# Nanobody mutations against an AfsR/SARP family transcriptional regulator

The site on this AfsR/SARP family transcriptional regulator from Micromonosporaceae posed a mixed chemical problem. Its helices and loops set leucines, alanines, prolines and a tryptophan among acidic and basic residues, so a binder had to cover nonpolar surface without stranding charged groups. Every structure and outcome described here was computed, and none was measured.

The target sequence, possibly one domain of the protein: MTVQFRVLGPPEVVRNGRVVPLGGPKQQALLALFLLRPNRFVAAGWLVDALWDARPPASAQTTLRTYVAGLRRAVEPQRSHREPARVLRSHPRGYELRVDADAVDADGVLGG

The starting nanobody: EVQLVESGGGLVQAGGSLRLSCVASGIDIRLIVIAWYRQPPGNERDWVATIISQFIFFADSVKGRFTVSRDNAKNTLYLQMNSLEPEDTATYYCWDRFDEIWGQGTLVTVSS

Modelled complex:
Amino acid sequence: MTVQFRVLGPPEVVRNGRVVPLGGPKQQALLALFLLRPNRFVAAGWLVDALWDARPPASAQTTLRTYVAGLRRAVEPQRSHREPARVLRSHPRGYELRVDADAVDADGVLGG
Amino acid sequence: EVQLVESGGGLVQAGGSLRLSCVASGIDIRLIVIAWYRQPPGNERDWVATIISQFIFFADSVKGRFTVSRDNAKNTLYLQMNSLEPEDTATYYCWDRFDEIWGQGTLVTVSS
């Protein structure tokens, strides 16, 4: 399975040569947030603040978890229940998108 | 070393328009998440807009009147403010969410 990411235009996950649908603008913005800081811990509270700024809804944390689950399925559609998540990792208070340098179209821009 | 500088503020009559600029230096504008905030005289800063990649989210109070554009060659983000009202009077700041860097602000005064 080959997974590539695009961030210089619309944020996209490309799996086996095909763009994977990510949903609406907030789900796509979530991918962009991870791709702008790849291979780094990003706090869930920070993501909520970035996506919903002034007035996050009461459901924001639950909605974020739903968005992350959808993004995880896009990047790791089939993994054994015994395997740790390799690409979109969960931590106690946040997440980390792990990507190889050659898997993102913005390598020279992101300091790749 | 990373700096944000706002400009384009001034005095304008109600119903008028202004375009604010936020010029980044020390970092590529494509690699940051910028928010616009405004601080009315004697009040706390209020969120105006957030820009994540190509996605733009606005506060309800400005939705439909304000737009955002970006000039990557000039490393500049623009806030186009139309149909201005006296309640839009404030010092406007751009803010880099990742680096937590504020610009110095530009004053907008809307006369009735």
């Amino acid at each position: 399975m080959t997974v590539q990411f695009r961030v210089l235009g619309p944020p996209e996950v490309v799996r086996n040569g095909r763009v994977v649908p990510l949903g609406g603008p907030k789900q796509q913005a979530l991918l962009a947030l991870f791709l702008l800081r790849p291979n780094r811990f990003v706090a869930a509270g920070w993501l909520v603040d970035a996506l919903w700024d002034a007035r996050p809804p009461a459901s924001a944390q639950t909605t974020l978890r739903t968005y992350v689950a959808g993004l995880r399925r896009a990047v790791e559609p089939q993994r054994s229940h015994r395997e740790p998540a390799r690409v979109l990792r969960s931590h106690p208070r946040g997440y980390e998108l792990r990507v190889d340098a050659d898997a993102v179209d913005a390598d020279g821009v992101l300091g790749g | 070393e990373v700096q944000l500088v706002e400009s384009g503020g001034g005095l304008v009559q109600a119903g008028g328009s202004l375009r604010l600029s936020c010029v980044a230096s020390g970092i590529d504008i494509r690699l940051i998440v910028i928010a616009w905030y405004r601080q009315p005289p004697g009040n706390e800063r209020d969120w105006v807009a957030t820009i994540i990649s190509q996605f733009i989210f606005f506060a309800d109070s400005v939705k439909g009147r304000f737009t955002v554009s970006r000039d990557n060659a000039k490393n500049t983000l623009y806030l186009q403010m139309n149909s201005l009202e006296p309640e839009d009077t404030a010092t406007y700041y751009c803010w880099d969410r990742f680096d937590e860097i504020w610009g110095q602000g530009t004053l907008v005064t809307v006369s009735s």

Residues are numbered sequentially along each chain, without an antibody numbering scheme. A script chose the mutations, all in the nanobody. Each mutant was made from and compared with the working design, the best one up to that point.

## F57Y

Binder F57 in CDR2 lay against target K26 and A29. Adding a hydroxyl left the modelled interface essentially unchanged, and phenylalanine was kept. Tyrosine still met K26 but no longer packed against A29, and its hydroxyl apparently offered no net gain.

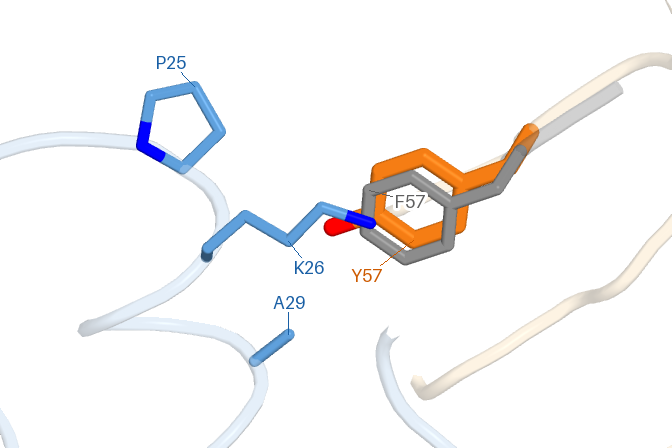
F57Y beside target P25, K26 and A29, with the old side chain gray, the new one orange and target residues blue. Only one of the repeated predictions is pictured each time, with dashes for its possible hydrogen bonds; the discussion ignores those that don't recur across predictions.

## T50Y

Binder T50 in CDR2 touched target D53 and hydrogen-bonded to it. With tyrosine there, the modelled interface deteriorated sharply, and T50 stayed. The mutant could not be placed reliably. Both residues carry a hydroxyl, but tyrosine holds it much farther out, on a ring that probably did not fit.

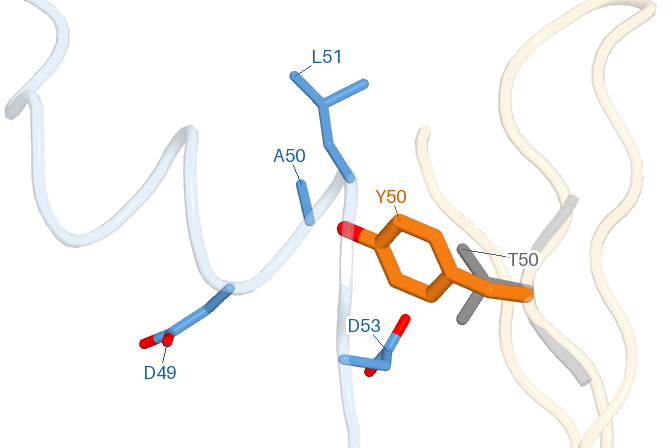
T50Y laid onto the earlier design's pose, near target D49, A50, L51 and D53.

## I52L

In CDR2, binder I52 rested on target A29 and L33. Its isomer leucine made the modelled interface deteriorate and was dropped. Leucine reached the same residues, and binder R30 and Q54 gained contact with target L8 and G9 respectively, but framework W47 lost its hydrogen bond to target D53. The different branching may have shifted how the nanobody sat.

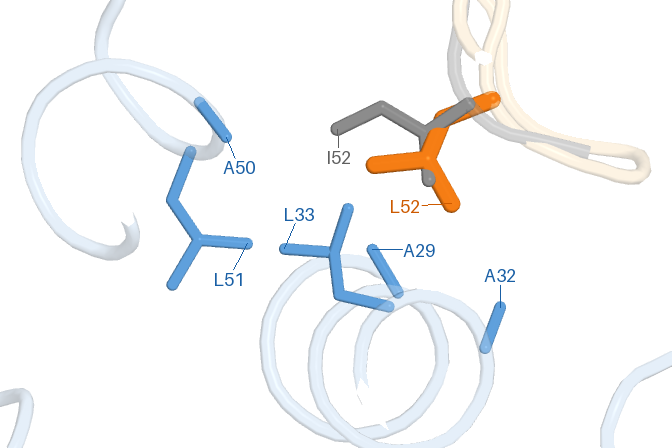
I52L among target A29, A32, L33, A50 and L51.

## F55Y

Binder F55 in CDR2 nestled among target P11, P25, Q28 and A29. The modelled interface deteriorated with tyrosine, so the working design stood. No dependable pose emerged. A hydroxyl would plausibly add unwelcome bulk and polarity to this largely nonpolar hollow.

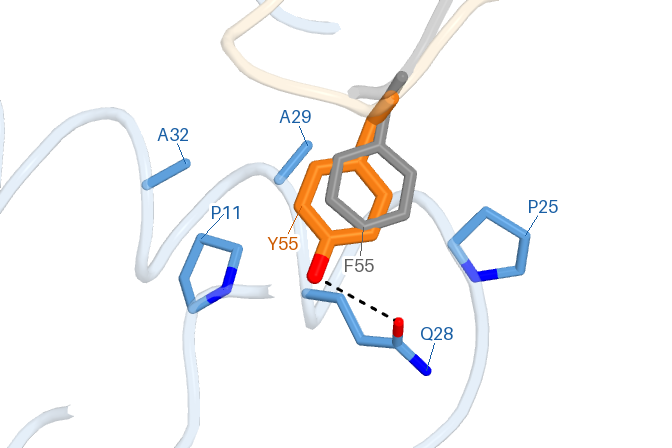
F55Y with target P11, P25, Q28, A29 and A32.

## F98D

The ring of binder F98 in CDR3 lay against target L36, R37 and W46. Aspartate brought a large deterioration in the modelled interface and was discarded. The prediction gave no trustworthy arrangement. Although the target's arginine offered an opposite charge, a short carboxylate probably could not replace the ring's cover of leucine and tryptophan.

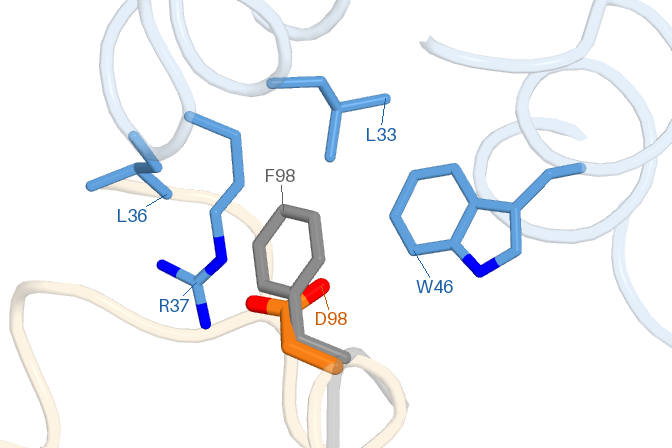
F98D superimposed on the earlier design's pose, with target L33, L36, R37 and W46.

## Q54N

Binder Q54 in CDR2 packed against target P10. Shortening it to asparagine improved the modelled interface, and this mutant became the working design. N54 only grazed target G9, P10 and P11, so its contacts did not explain the gain. A shorter neutral amide may have been easier to accommodate beside this loop.

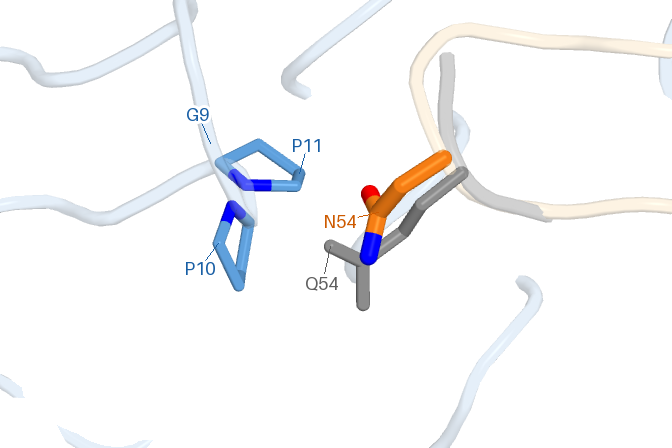
Q54N beside target G9, P10 and P11.

## F98W

Binder F98, which covered target L36, R37 and W46, was enlarged to tryptophan. The modelled interface deteriorated, and F98 was retained. The indole kept R37 and W46 and reached target V42, but gave up L36. The larger ring seemed to sit differently, trading away a useful nonpolar contact.

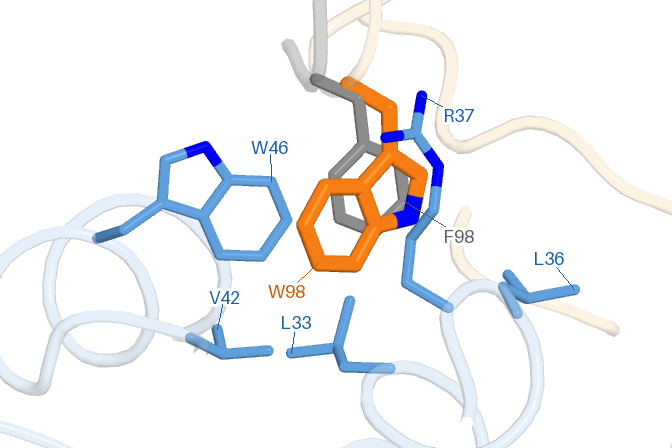
F98W among target L33, L36, R37, V42 and W46.

## F55N

Asparagine replaced the binder's F55 ring, which had contacted target P11, P25, Q28 and A29. A severe deterioration of the modelled interface followed, and the mutation was set aside. The pose was uncertain. A small polar amide probably covered the prolines and alanine poorly while still costing energy to strip of water.

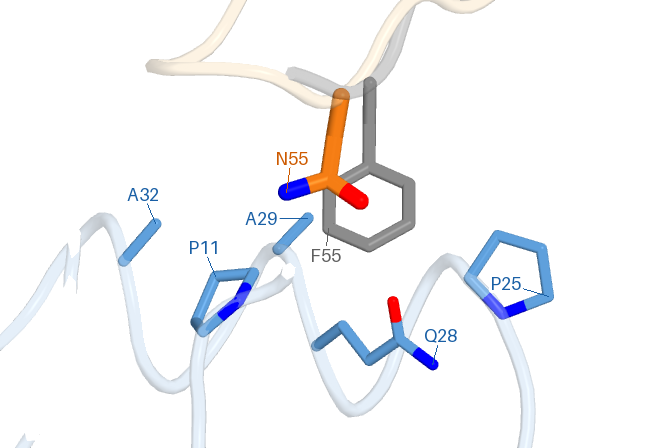
F55N near target P11, P25, Q28, A29 and A32.

## D99G

Binder D99 in CDR3 only brushed target R37. With glycine, the modelled interface deteriorated greatly, so aspartate remained. No reliable pose was found, and so light a contact did not account for the loss. Glycine may have loosened the loop carrying binder R97 and F98, or removed a longer-range attraction to the target's arginine.

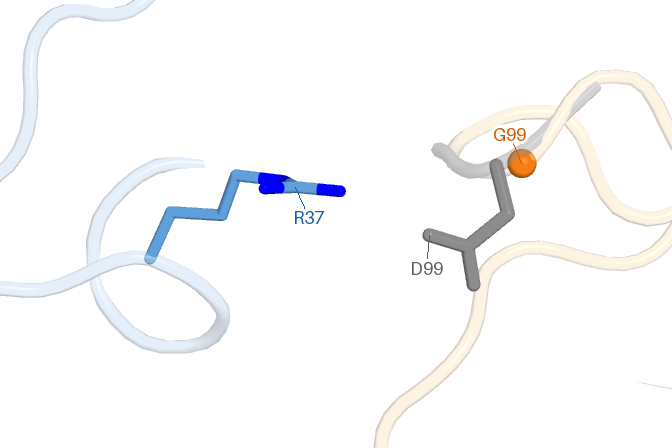
D99G beside target R37.

## R97P

Binder R97 in CDR3 lay along target W46 and A50 and formed a salt bridge with target D53. Proline caused the modelled interface to deteriorate drastically and was rejected. The mutant had no well-defined placement. Proline lacks arginine's charge and reach and also constrains the backbone, any of which could have mattered.

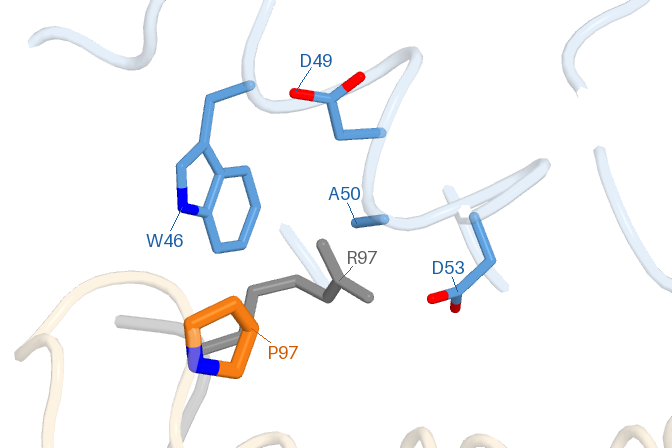
R97P laid onto the earlier design's pose, with target W46, D49, A50 and D53.

## L31A

In CDR1, binder L31 leaned on target V109 and L110. Trimming it to alanine made the modelled interface deteriorate, and leucine was kept. A31 made only faint contact with target L36 and V109. A methyl group was probably too short to cover this hydrophobic patch.

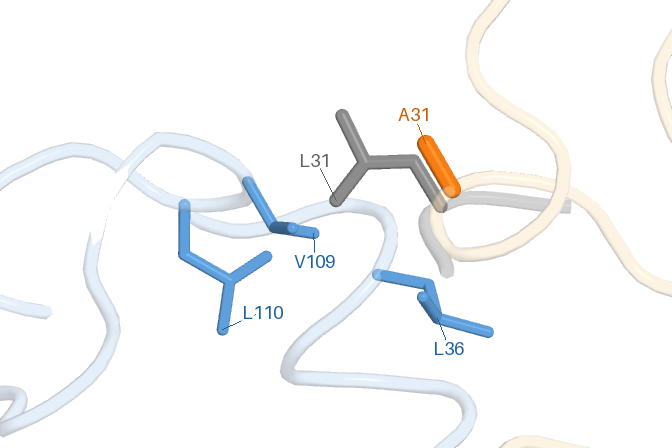
L31A with target L36, V109 and L110.

## L31W

The same binder leucine, against target V109 and L110, was next changed to tryptophan. The modelled interface deteriorated substantially, leaving the working design in place. The prediction settled on no convincing pose. Together with the alanine mutant, this suggested room for a medium-sized side chain but not for a broad, rigid indole.

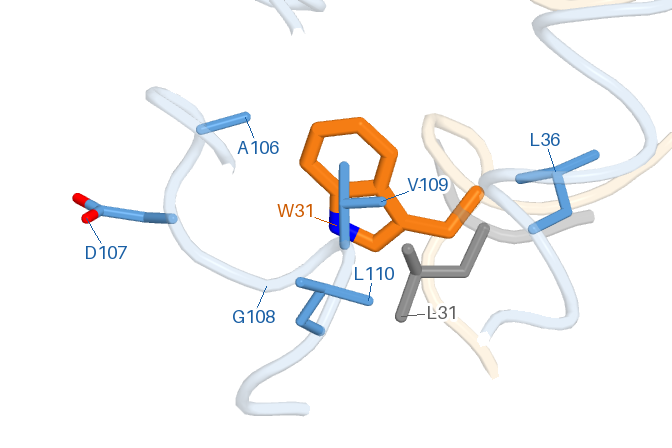
L31W near target L36, A106, D107, G108, V109 and L110.

## N54D

Binder N54, in light contact with target G9, P10 and P11, became aspartate. The modelled interface deteriorated steeply, and asparagine stayed. The mutant could not be positioned with confidence. Since the two residues are nearly the same shape, the likely cause was chemical: a carboxylate would face backbone carbonyls and proline rings that offer it little compensation.

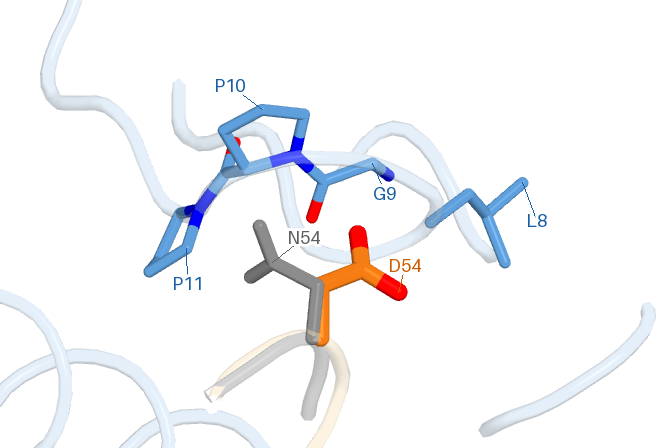
N54D superimposed on the earlier design's pose, beside target L8, G9, P10 and P11.

## R30K

In the working design, binder R30 in CDR1 just skimmed target L8 and L36. Lysine produced a major deterioration in the modelled interface and was not adopted. K30 lightly touched target L36 and V109, contacts that left the size of the loss unexplained. Positive charge alone appeared insufficient, perhaps because arginine's length or flat guanidinium group mattered.

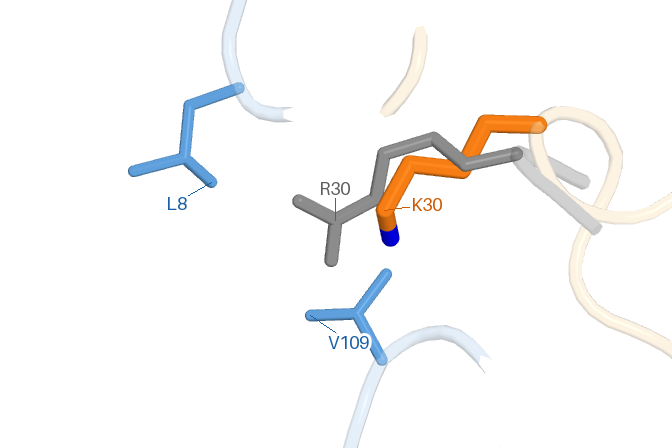
R30K with target L8 and V109.

## R97N

Asparagine took the place of binder R97, which had spanned target W46 and A50 and paired with D53. The modelled interface deteriorated heavily, so arginine was retained. No credible pose resulted. Asparagine does not constrain the backbone as proline does, so the two mutants together pointed to the loss of the long, charged side chain.

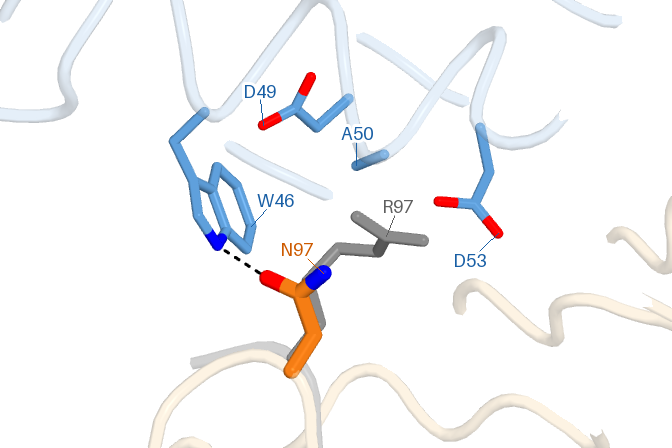
R97N near target W46, D49, A50 and D53.

## F98V

Binder F98, against target L36, R37 and W46, was reduced to valine. The modelled interface deteriorated, and the mutation was not carried forward. V98 touched W46 and made a backbone hydrogen bond to R37, while binder D28 gained target V109 and binder L31 gained target L8 and L36. These additions apparently did not make up for the ring. Like tryptophan, valine failed to pack on L36.

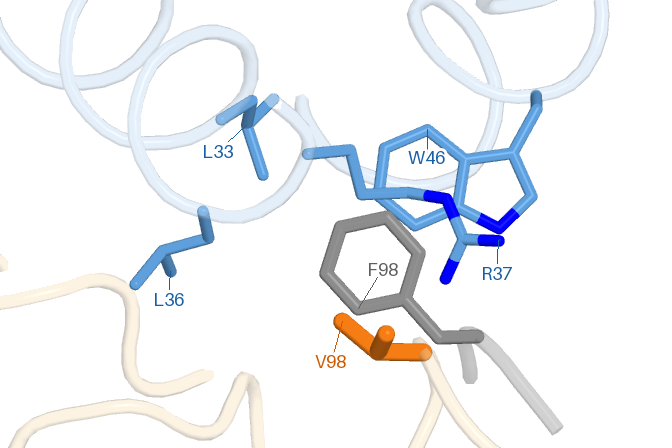
F98V among target L33, L36, R37 and W46.

## F55L

Leucine replaced binder F55 among target P11, P25, Q28 and A29. The modelled interface improved, and the mutant became the working design. L55 kept the same partners. Elsewhere, binder S53 gained a hydrogen bond to the backbone of target V7, binder N54 packed on target G9 and binder D28 met target V109, although binder Y37 lost a hydrogen bond to target D53. A smaller side chain that was still nonpolar may have let CDR2 settle closer, consistent with the results for tyrosine and asparagine.

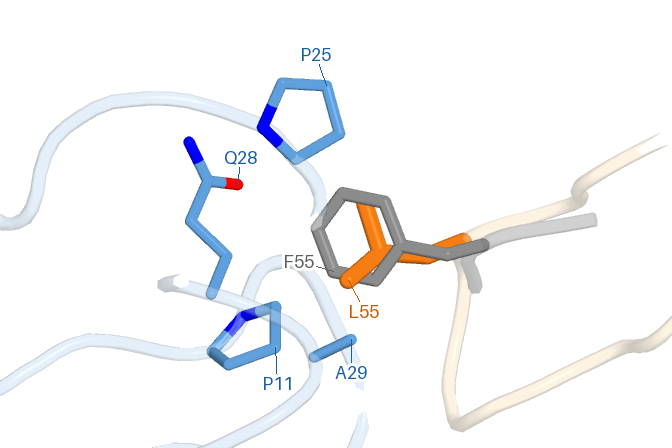
F55L with target P11, P25, Q28 and A29.

## The final design

The best design carried Q54N and F55L: EVQLVESGGGLVQAGGSLRLSCVASGIDIRLIVIAWYRQPPGNERDWVATIISNLIFFADSVKGRFTVSRDNAKNTLYLQMNSLEPEDTATYYCWDRFDEIWGQGTLVTVSS

Its modelled interface was greatly improved over the start, though predicted with only moderate confidence.

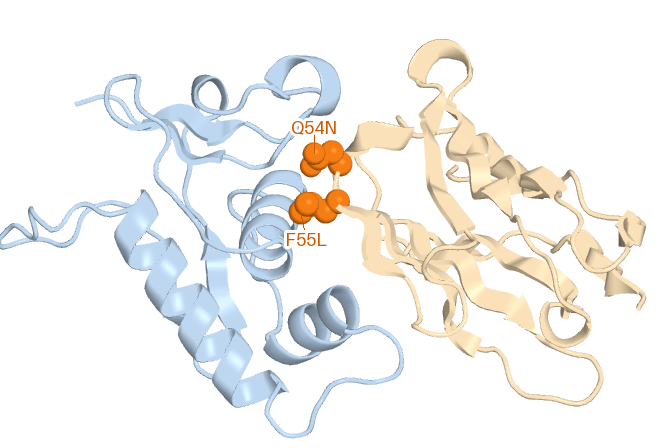
The whole final complex, with the target pale blue, the binder pale orange and the side chains that differ from the start as orange spheres.

## What the target wants from a binder

The predictions favored a fitted nonpolar side chain at each hydrophobic patch. Binder position 55 did best with leucine among target P11, P25, Q28 and A29, position 52 with isoleucine on A29 and L33, and position 31 with leucine on V109 and L110. Position 98 preferred phenylalanine across target L36, R37 and W46, while position 57, by target K26, accepted phenylalanine or tyrosine.

On the polar side, the models favored surrounding target D53 with a salt bridge from binder R97 and hydrogen bonds from binder T50 and W47, though W47 was never mutated. Beside the target loop from V7 to P11, they favored a short, neutral amide at binder position 54, with neighboring S53 hydrogen-bonded to the target backbone. Binder R30 and D99 were also worth keeping, for reasons their contacts did not reveal.

The predictions disfavored bulky rings at binder positions 31 and 50, polar groups at 55, negative charge at 54 or 98, and shortening the side chains at 31, 97 or 98.